# Designing a minibinder for a Xenorhabdus condensation domain protein

The binder covers an exposed strand edge, a hydrophobic helical surface beside it and a short terminal strand on its target, a condensation domain-containing protein from Xenorhabdus doucetiae. The 64-residue starting design pairs its strands with the target's and rests its helix on the hydrophobic surface.

Target sequence, possibly a single domain: DSQIITPDRLPLVALTQPQIDQIVAHVPGGVANIQDIYPLGPLQEGILFHHLLAETGDTYLENILMNFDRRTRLDSFLQVLQQVINRHDILRSAFHWHELPAPVQVVYRHAPLPITEV

Starting binder: LSKNRPELLLTRNGQPIAVWFEKEPDGSWDLYIQDLDITGDDEFTDAIIAAAKRIYPGVRVYVN

Backbone model:
């Protein structure tokens, strides 16, 4: 994909071409995997601010623990979870703030859920 | 885990959601979902809990 994202294509953010290029370099799959770039909302900015100040544990992390009696029920749920995540743009987003005048969120076209068996 | 993670992710490993599971000594399975509450989407949490209960009505769910 030879497509290039230029500042005039992102009217909601104040990014220079070098800043956009840096963002693209950090996105898996590069520009082809970028659906959109836009600013954070006020709640998201507050959560990011608290994350950057925290040294241990992120108080805004939502932790969900589910206990399943059998592996087959766990597996069925994981299939549903992937489908739900695929429908939510915010769950395919990454916040970018290093060396930027204001944080932005980058919406990926594809963000496979990283599921690990321990 | 992945060296290609964006610096902007707020999860423990820089992913928007981290999911892992492990078998417990009693033979059951614990699934952990770590999500940044920056989604602001209570409907997401409710939907995944409802889906889990449809699959296994006895599922124990803890939200922290």
């Amino acid at each position: 994909d030879s497509q290039i994202i230029t500042p005039d294509r992102l009217p909601l953010v104040a990014l220079t071409q070098p800043q956009i290029d840096q963002i693209v370099a950090h996105v898996p799959g590069g520009v082809a995997n970028i659906q959109d770039i836009y600013p954070l909302g006020p709640l998201q900015e507050g959560i990011l601010f608290h994350h950057l100040l925290a040294e241990t544990g992120d108080t805004y992390l939502e932790n969900i623990l589910m206990n399943f009696d059998r592996r087959t029920r766990l597996d069925s749920f994981l299939q549903v979870l992937q489908q739900v995540i695929n429908r939510h743009d915010i769950l395919r987003s990454a916040f970018h703030w290093h060396e930027l005048p204001a944080p932005v969120q980058v919406v990926y076209r594809h963000a496979p859920l990283p599921i690990t068996e321990v | 885990l992945s060296k290609n993670r964006p610096e902007l992710l707020l999860t423990r490993n820089g992913q928007p959601i981290a999911v892992w599971f492990e078998k417990e000594p009693d033979g059951s399975w614990d699934l952990y979902i770590q999500d940044l509450d920056i989604t602001g989407d209570d409907e997401f949490t409710d939907a995944i809990i409802a889906a889990a209960k449809r699959i296994y009505p006895g599922v124990r769910v803890y939200v922290n």

Every structure and every effect on binding described here comes from computation, not measurement. Each candidate makes substitutions in the reference, the best binder so far, and they carry forward only if it becomes the new reference.

## Candidate 1

Problem: What follows from changing Leu36 to Pro and Ile38 to Thr?

Solution: A large predicted loss. Leu36 lay against target Leu61, and Ile38 against target Ile47 and Phe95, but the candidate cannot be placed reliably. Proline may distort the second strand, and threonine may weaken the adjoining loop's hydrophobic packing.

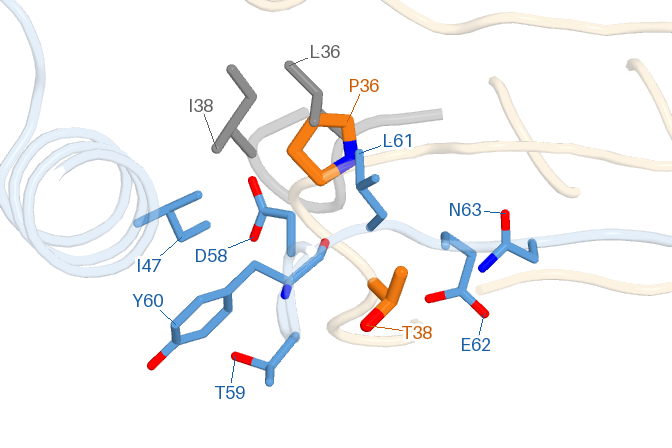
Leu36 to Pro and Ile38 to Thr, overlaid on the reference pose, with old side chains gray, new ones orange and target residues, including Ile47 and Leu61, blue. These views use one predicted model apiece and draw its polar contacts as dashes; the text counts only contacts that most of the models share.

## Candidate 2

Problem: How do Phe21 to Tyr and Tyr56 to Trp fare?

Solution: Predicted binding holds level. On the first strand, Tyr21 keeps most of phenylalanine's packing and adds hydrogen bonds to target Arg71 and Glu117. Trp56, just past the helix, meets target Phe68, Asp69 and Arg73 as tyrosine did.

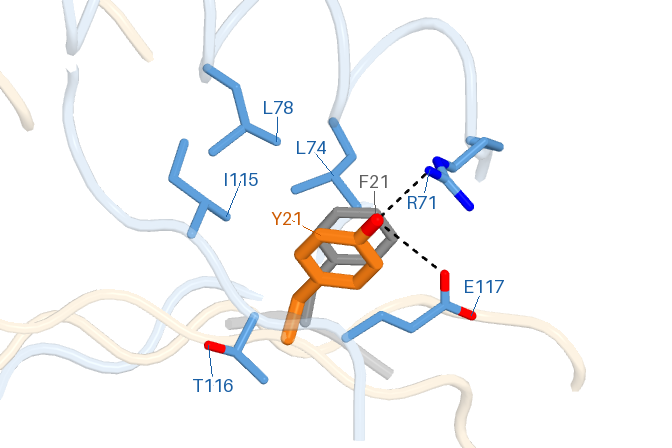
Phe21 to Tyr among target Arg71, Leu74 and Glu117.

## Candidate 3

Problem: What if Leu8 to Val accompanies Phe21 to Tyr?

Solution: Little change is predicted. Loop residue 8 leaves target His96 and only grazes target His51 and Leu61. Tyr21 repeats its hydrogen bonds, which may merely replace bonds to water.

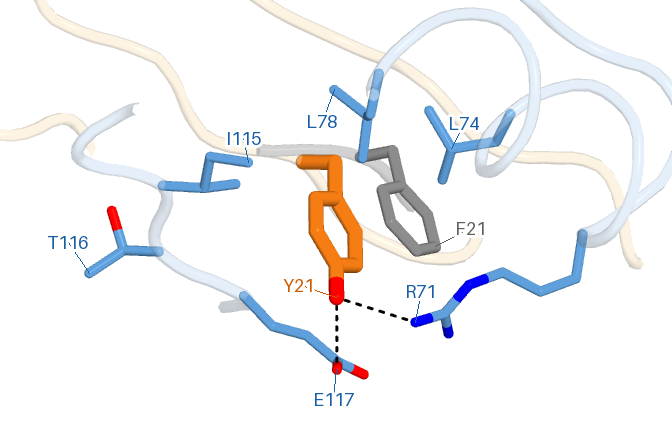
Phe21 to Tyr beside target Leu78, Ile115 and Glu117.

## Candidate 4

Problem: What comes of Leu8 to Arg with Trp20 to Tyr?

Solution: The prediction is essentially unchanged. Arg8 gives up target His96 without finding a lasting partner. On the first strand, Tyr20 covers target Thr116 and Val118 as tryptophan did, so a smaller ring seems sufficient.

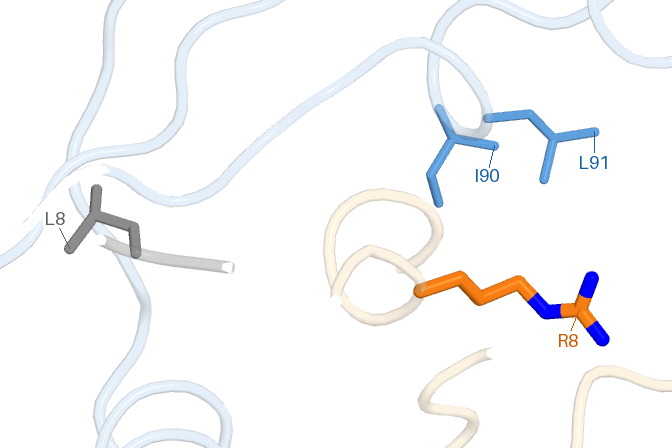
Leu8 to Arg, with the old binder overlaid on the new pose and target Ile90 and Leu91 shown.

## Candidate 5

Problem: What do Leu10 to Phe and Asp35 to Pro do?

Solution: Neither gain nor loss is predicted. Loop residue Phe10 keeps target His51 and Trp97 and also reaches target Leu48 and Phe95. Pro35 preserves the second strand's backbone bond to target Glu62 and adds packing against it and target Ile64, without evident benefit.

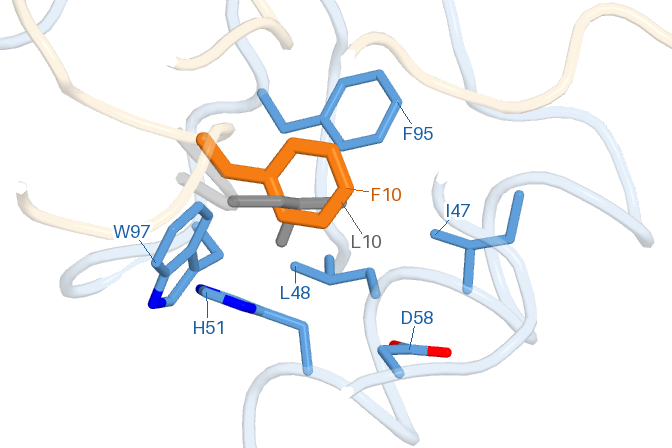
Leu10 to Phe among target Leu48, His51, Phe95 and Trp97.

## Candidate 6

Problem: How does the binder respond to Leu8 to Gly and Leu10 to Gln?

Solution: Its predicted binding stays about the same. These loop positions lose their contacts with target His96, His51 and Trp97, which suggests that the leucines contribute little.

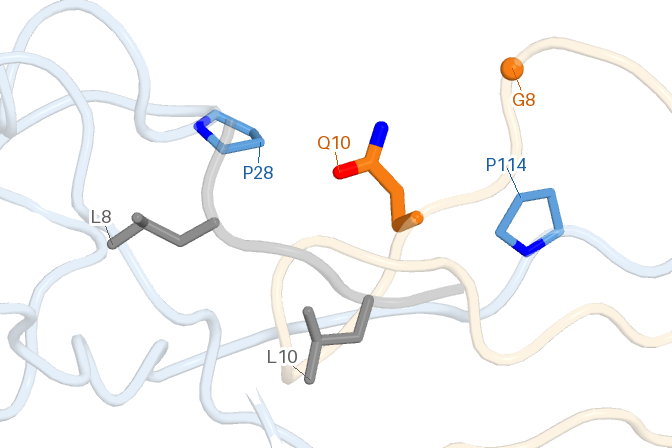
Leu8 to Gly and Leu10 to Gln, with the old binder overlaid on the new pose and target Pro28 and Pro114 shown.

## Candidate 7

Problem: What results from Tyr32 to Leu and Asp37 to Asn?

Solution: A predicted gain makes this the new reference. On the second strand, Leu32 touches target Asn63 as well as tyrosine's partner, Leu65. In the following loop, Asp37 held a negative charge near target Glu62; neutral Asn37 hydrogen-bonds to it instead and keeps the backbone bond to target Tyr60. Relieved repulsion is a plausible cause, though neither substitution is tested alone.

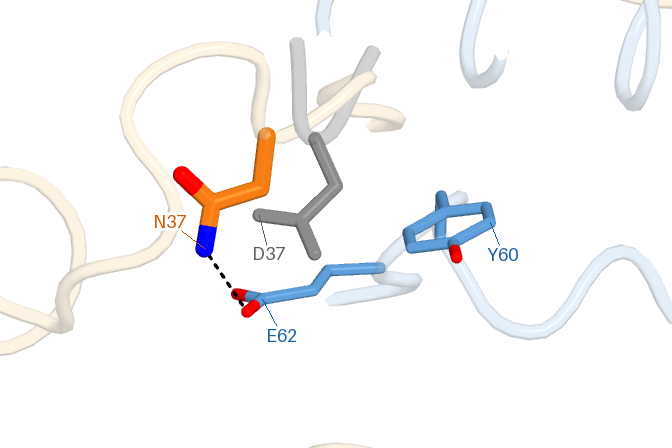
Asp37 to Asn beside target Tyr60 and Glu62.

## Candidate 8

Problem: Where do Gln15 to Leu and Leu31 to Ile lead?

Solution: To a predicted loss. Loop residue 15 moves from target Pro114 to target Arg92, Ala94, Tyr108 and Ala111. Ile31 keeps its strand pairing but no longer reaches target Leu78. Either the loop's shift or isoleucine's branching near the backbone could spoil the fit.

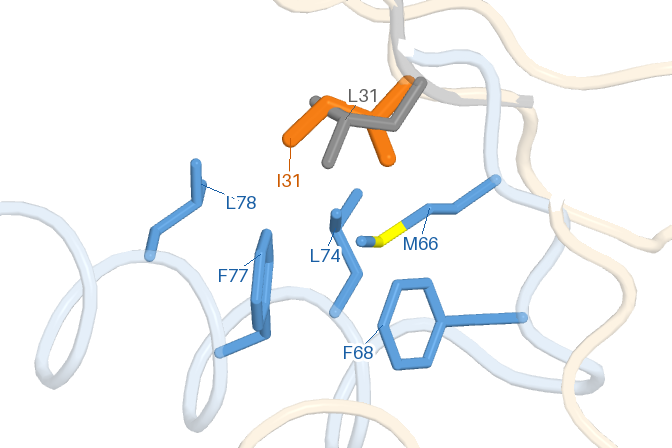
Leu31 to Ile among target Met66, Phe68, Phe77 and Leu78.

## Candidate 9

Problem: What is the effect of Glu22 to Asp and Asp42 to Gln?

Solution: The pair gives a predicted loss. Asp22, on the first strand, still touches target Val118. Gln42 removes a like charge near target Glu62 but finds no stable partner, and binder Thr45, in the same helix, loses target Ile64. Disturbed packing may outweigh any electrostatic relief.

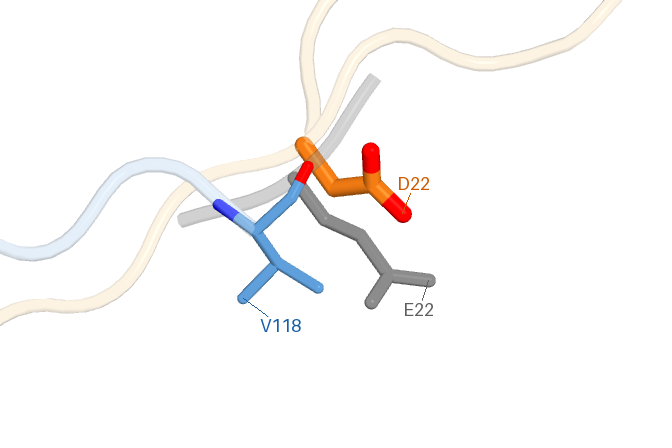
Glu22 to Asp next to target Val118.

## Candidate 10

Problem: How do Ala18 to Phe and Val63 to Gln compare with the reference?

Solution: A loss is predicted. Alanine sat against target Pro114, whereas Phe18 only brushes it and target Thr116. Gln63 retains valine's contact with target Ile64. The ring may fit poorly, or glutamine may support the third strand less well.

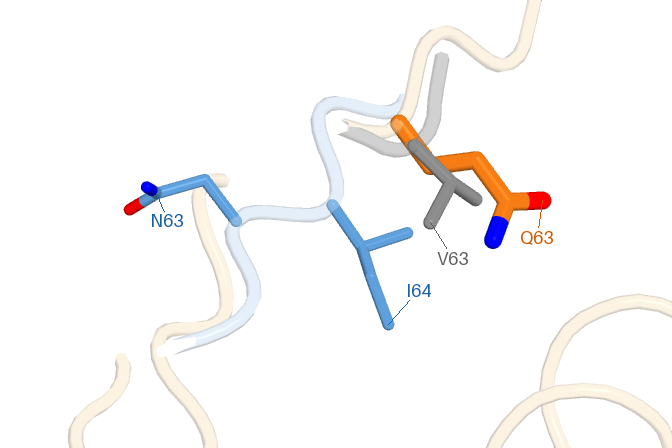
Val63 to Gln beside target Asn63 and Ile64.

## Candidate 11

Problem: What happens with Thr39 to Met and Asn64 to Asp?

Solution: No appreciable change is predicted. Met39 extends the loop's contact from target Ile90 to neighbouring Leu91. Terminal residue 64 bonds to target Asn63 through its backbone, which either side chain allows.

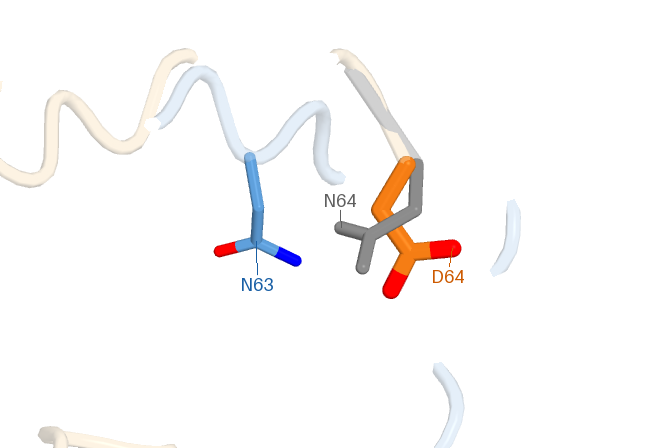
Asn64 to Asp beside target Asn63.

## Candidate 12

Problem: What do Arg5 to Pro and Leu32 to Gln bring?

Solution: They bring a predicted loss. Pro5 drops a faint contact with target Asn63, while Gln32 trades packing on that residue for a hydrogen bond and still touches target Leu65. Position 32 may prefer a nonpolar side chain, or proline may constrain its loop.

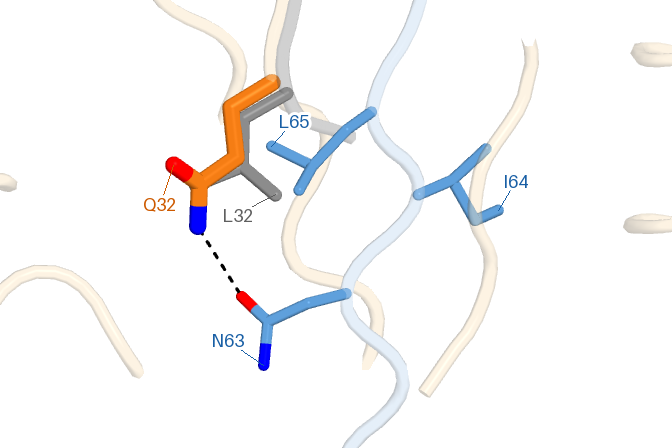
Leu32 to Gln against target Asn63 and Leu65.

## Candidate 13

Problem: How does Leu8 to Ala combine with Ala18 to Gln?

Solution: Predicted binding barely moves. Leu8 rests on target His51 in this reference, and alanine only skims it. Gln18 maintains the contact with target Pro114, so a flexible side chain appears tolerable on this part of the first strand.

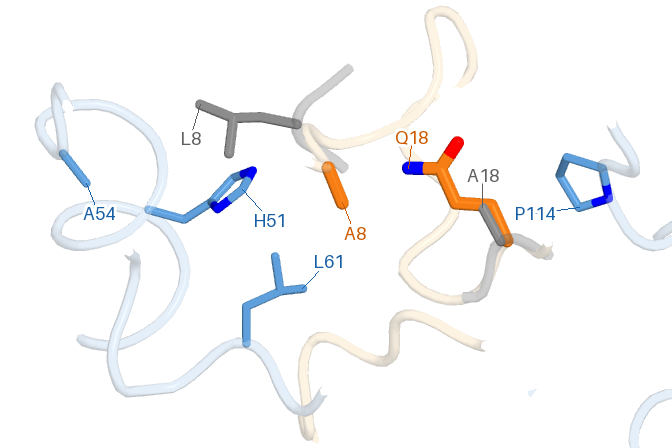
Leu8 to Ala and Ala18 to Gln with target His51, Leu61 and Pro114.

## Candidate 14

Problem: What follows from Asp35 to Arg and Tyr62 to Glu?

Solution: The result is a predicted gain, and this becomes the reference. Arg35 replaces repulsion from target Glu62 with a salt bridge, keeping the backbone bond. The binder's own Glu62, on the third strand, pairs with and lies against target Leu65 as tyrosine did. Binder Ile38 also picks up target Gln44 and Ile47. The charge reversal is the likelier cause, but is not isolated.

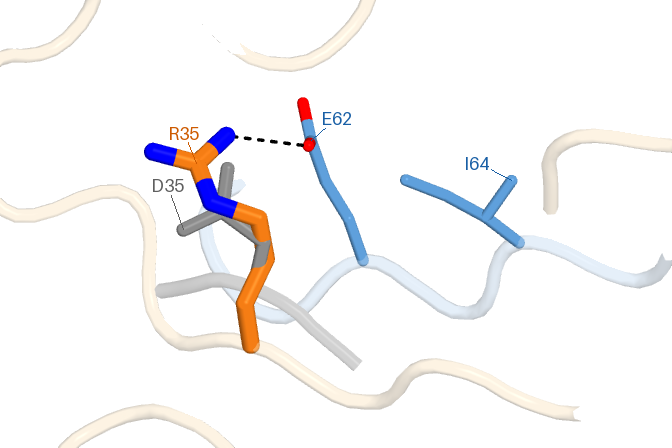
Asp35 to Arg beside target Glu62 and Ile64.

## Candidate 15

Problem: How do Leu32 to Lys and Leu36 to Met fare?

Solution: The predicted loss is large. Lys32 still meets target Asn63 and Leu65, and Met36 keeps target Ile47, His51 and Tyr60 while adding Leu61, so these contacts do not explain it. Elsewhere, binder residues 14 to 16 lose a backbone bond to target Phe95 and packing against it and target Tyr108, which may contribute.

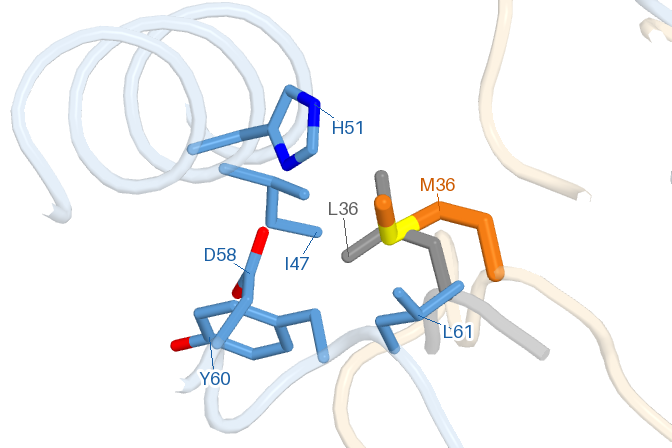
Leu36 to Met among target Ile47, His51, Tyr60 and Leu61.

## Candidate 16

Problem: What comes of Leu9 to Arg with Thr39 to Asn?

Solution: The prediction stays level. Loop residue 9 has no persistent target partner before or after. Asn39 remains against target Ile90 and adds a hydrogen bond to target Gln44.

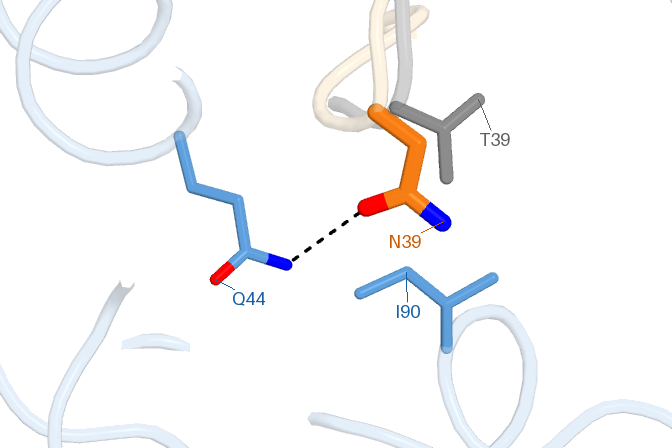
Thr39 to Asn near target Gln44 and Ile90.

## Candidate 17

Problem: What if Glu7 to Tyr accompanies Thr39 to Asn?

Solution: Again, no real difference is predicted. Neither side chain at loop position 7 engages the target consistently. Asn39 bonds to target Gln44 but leaves target Ile90, suggesting a permissive position.

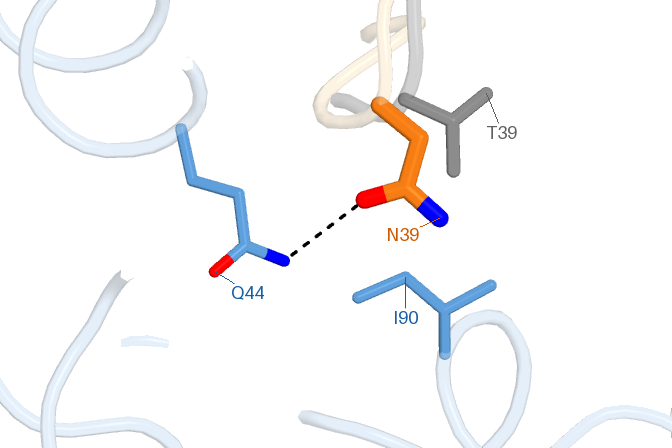
Thr39 to Asn with target Gln44 and Ile90.

## Candidate 18

Problem: What do Leu36 to Tyr and Asn37 to Trp do?

Solution: Together they produce a predicted loss. Tyr36 exchanges target His51 for Leu61, and Trp37 keeps the backbone bond to target Tyr60. Binder Gln15, Pro16 and Ile38 each shed a contact, so the bulky rings may displace surrounding loops.

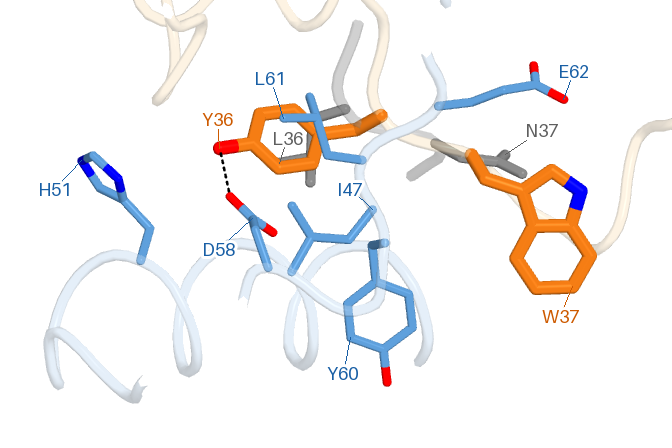
Leu36 to Tyr and Asn37 to Trp near target Ile47, Tyr60 and Glu62.

## Candidate 19

Problem: What results from Phe21 to Ile and Glu62 to Tyr?

Solution: Predicted binding is much the same. The smaller Ile21 loses target Arg71 and Leu78 but retains its strand pairing and target Leu74, Ile115 and Glu117. Tyr62 keeps only the backbone bond to target Leu65. Restoring tyrosine without apparent cost points toward Arg35 for the earlier gain, unless the present substitutions offset each other.

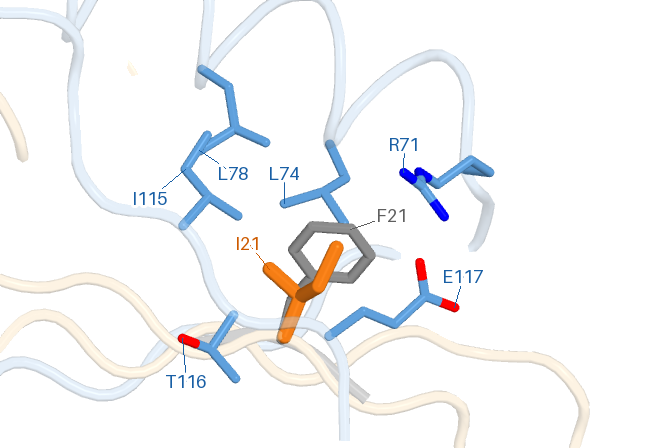
Phe21 to Ile among target Leu74, Ile115 and Glu117.

## What this target wants

Candidate 14 is the best design, with a confidently modelled interface and a large predicted gain over the start. It carries Tyr32 to Leu, Asp35 to Arg, Asp37 to Asn and Tyr62 to Glu.

Final binder: LSKNRPELLLTRNGQPIAVWFEKEPDGSWDLLIQRLNITGDDEFTDAIIAAAKRIYPGVRVEVN

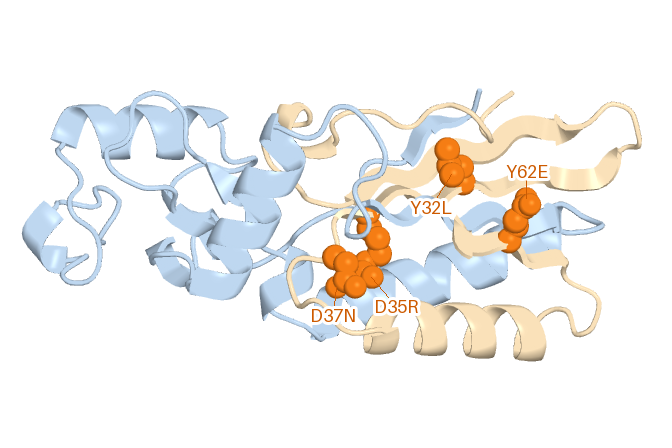
The final complex, with the target pale blue, the binder pale orange and substituted side chains as orange spheres.

The modelled interface rests on backbone pairing: the binder's second and third strands run along target residues 62 to 68, and its first along target residues 114 to 118. Binder Trp29, Leu31, Ile33, Phe44, Ile48 and Ile55 cover the hydrophobic surface around target Leu74, Phe77 and Leu81, though among these only Leu31 is varied.

Near target Glu62, the predictions favor a positive side chain at binder position 35 and a neutral amide at 37 over aspartates. They also favor leucine at binder positions 31, 32 and 36 and isoleucine at 38, while 21 accepts several largely nonpolar side chains and 7 to 10 and 39 are tolerant. They disfavor polar replacements for binder Leu32 and any tested replacement for Leu36, with the caution that every substitution comes paired with another.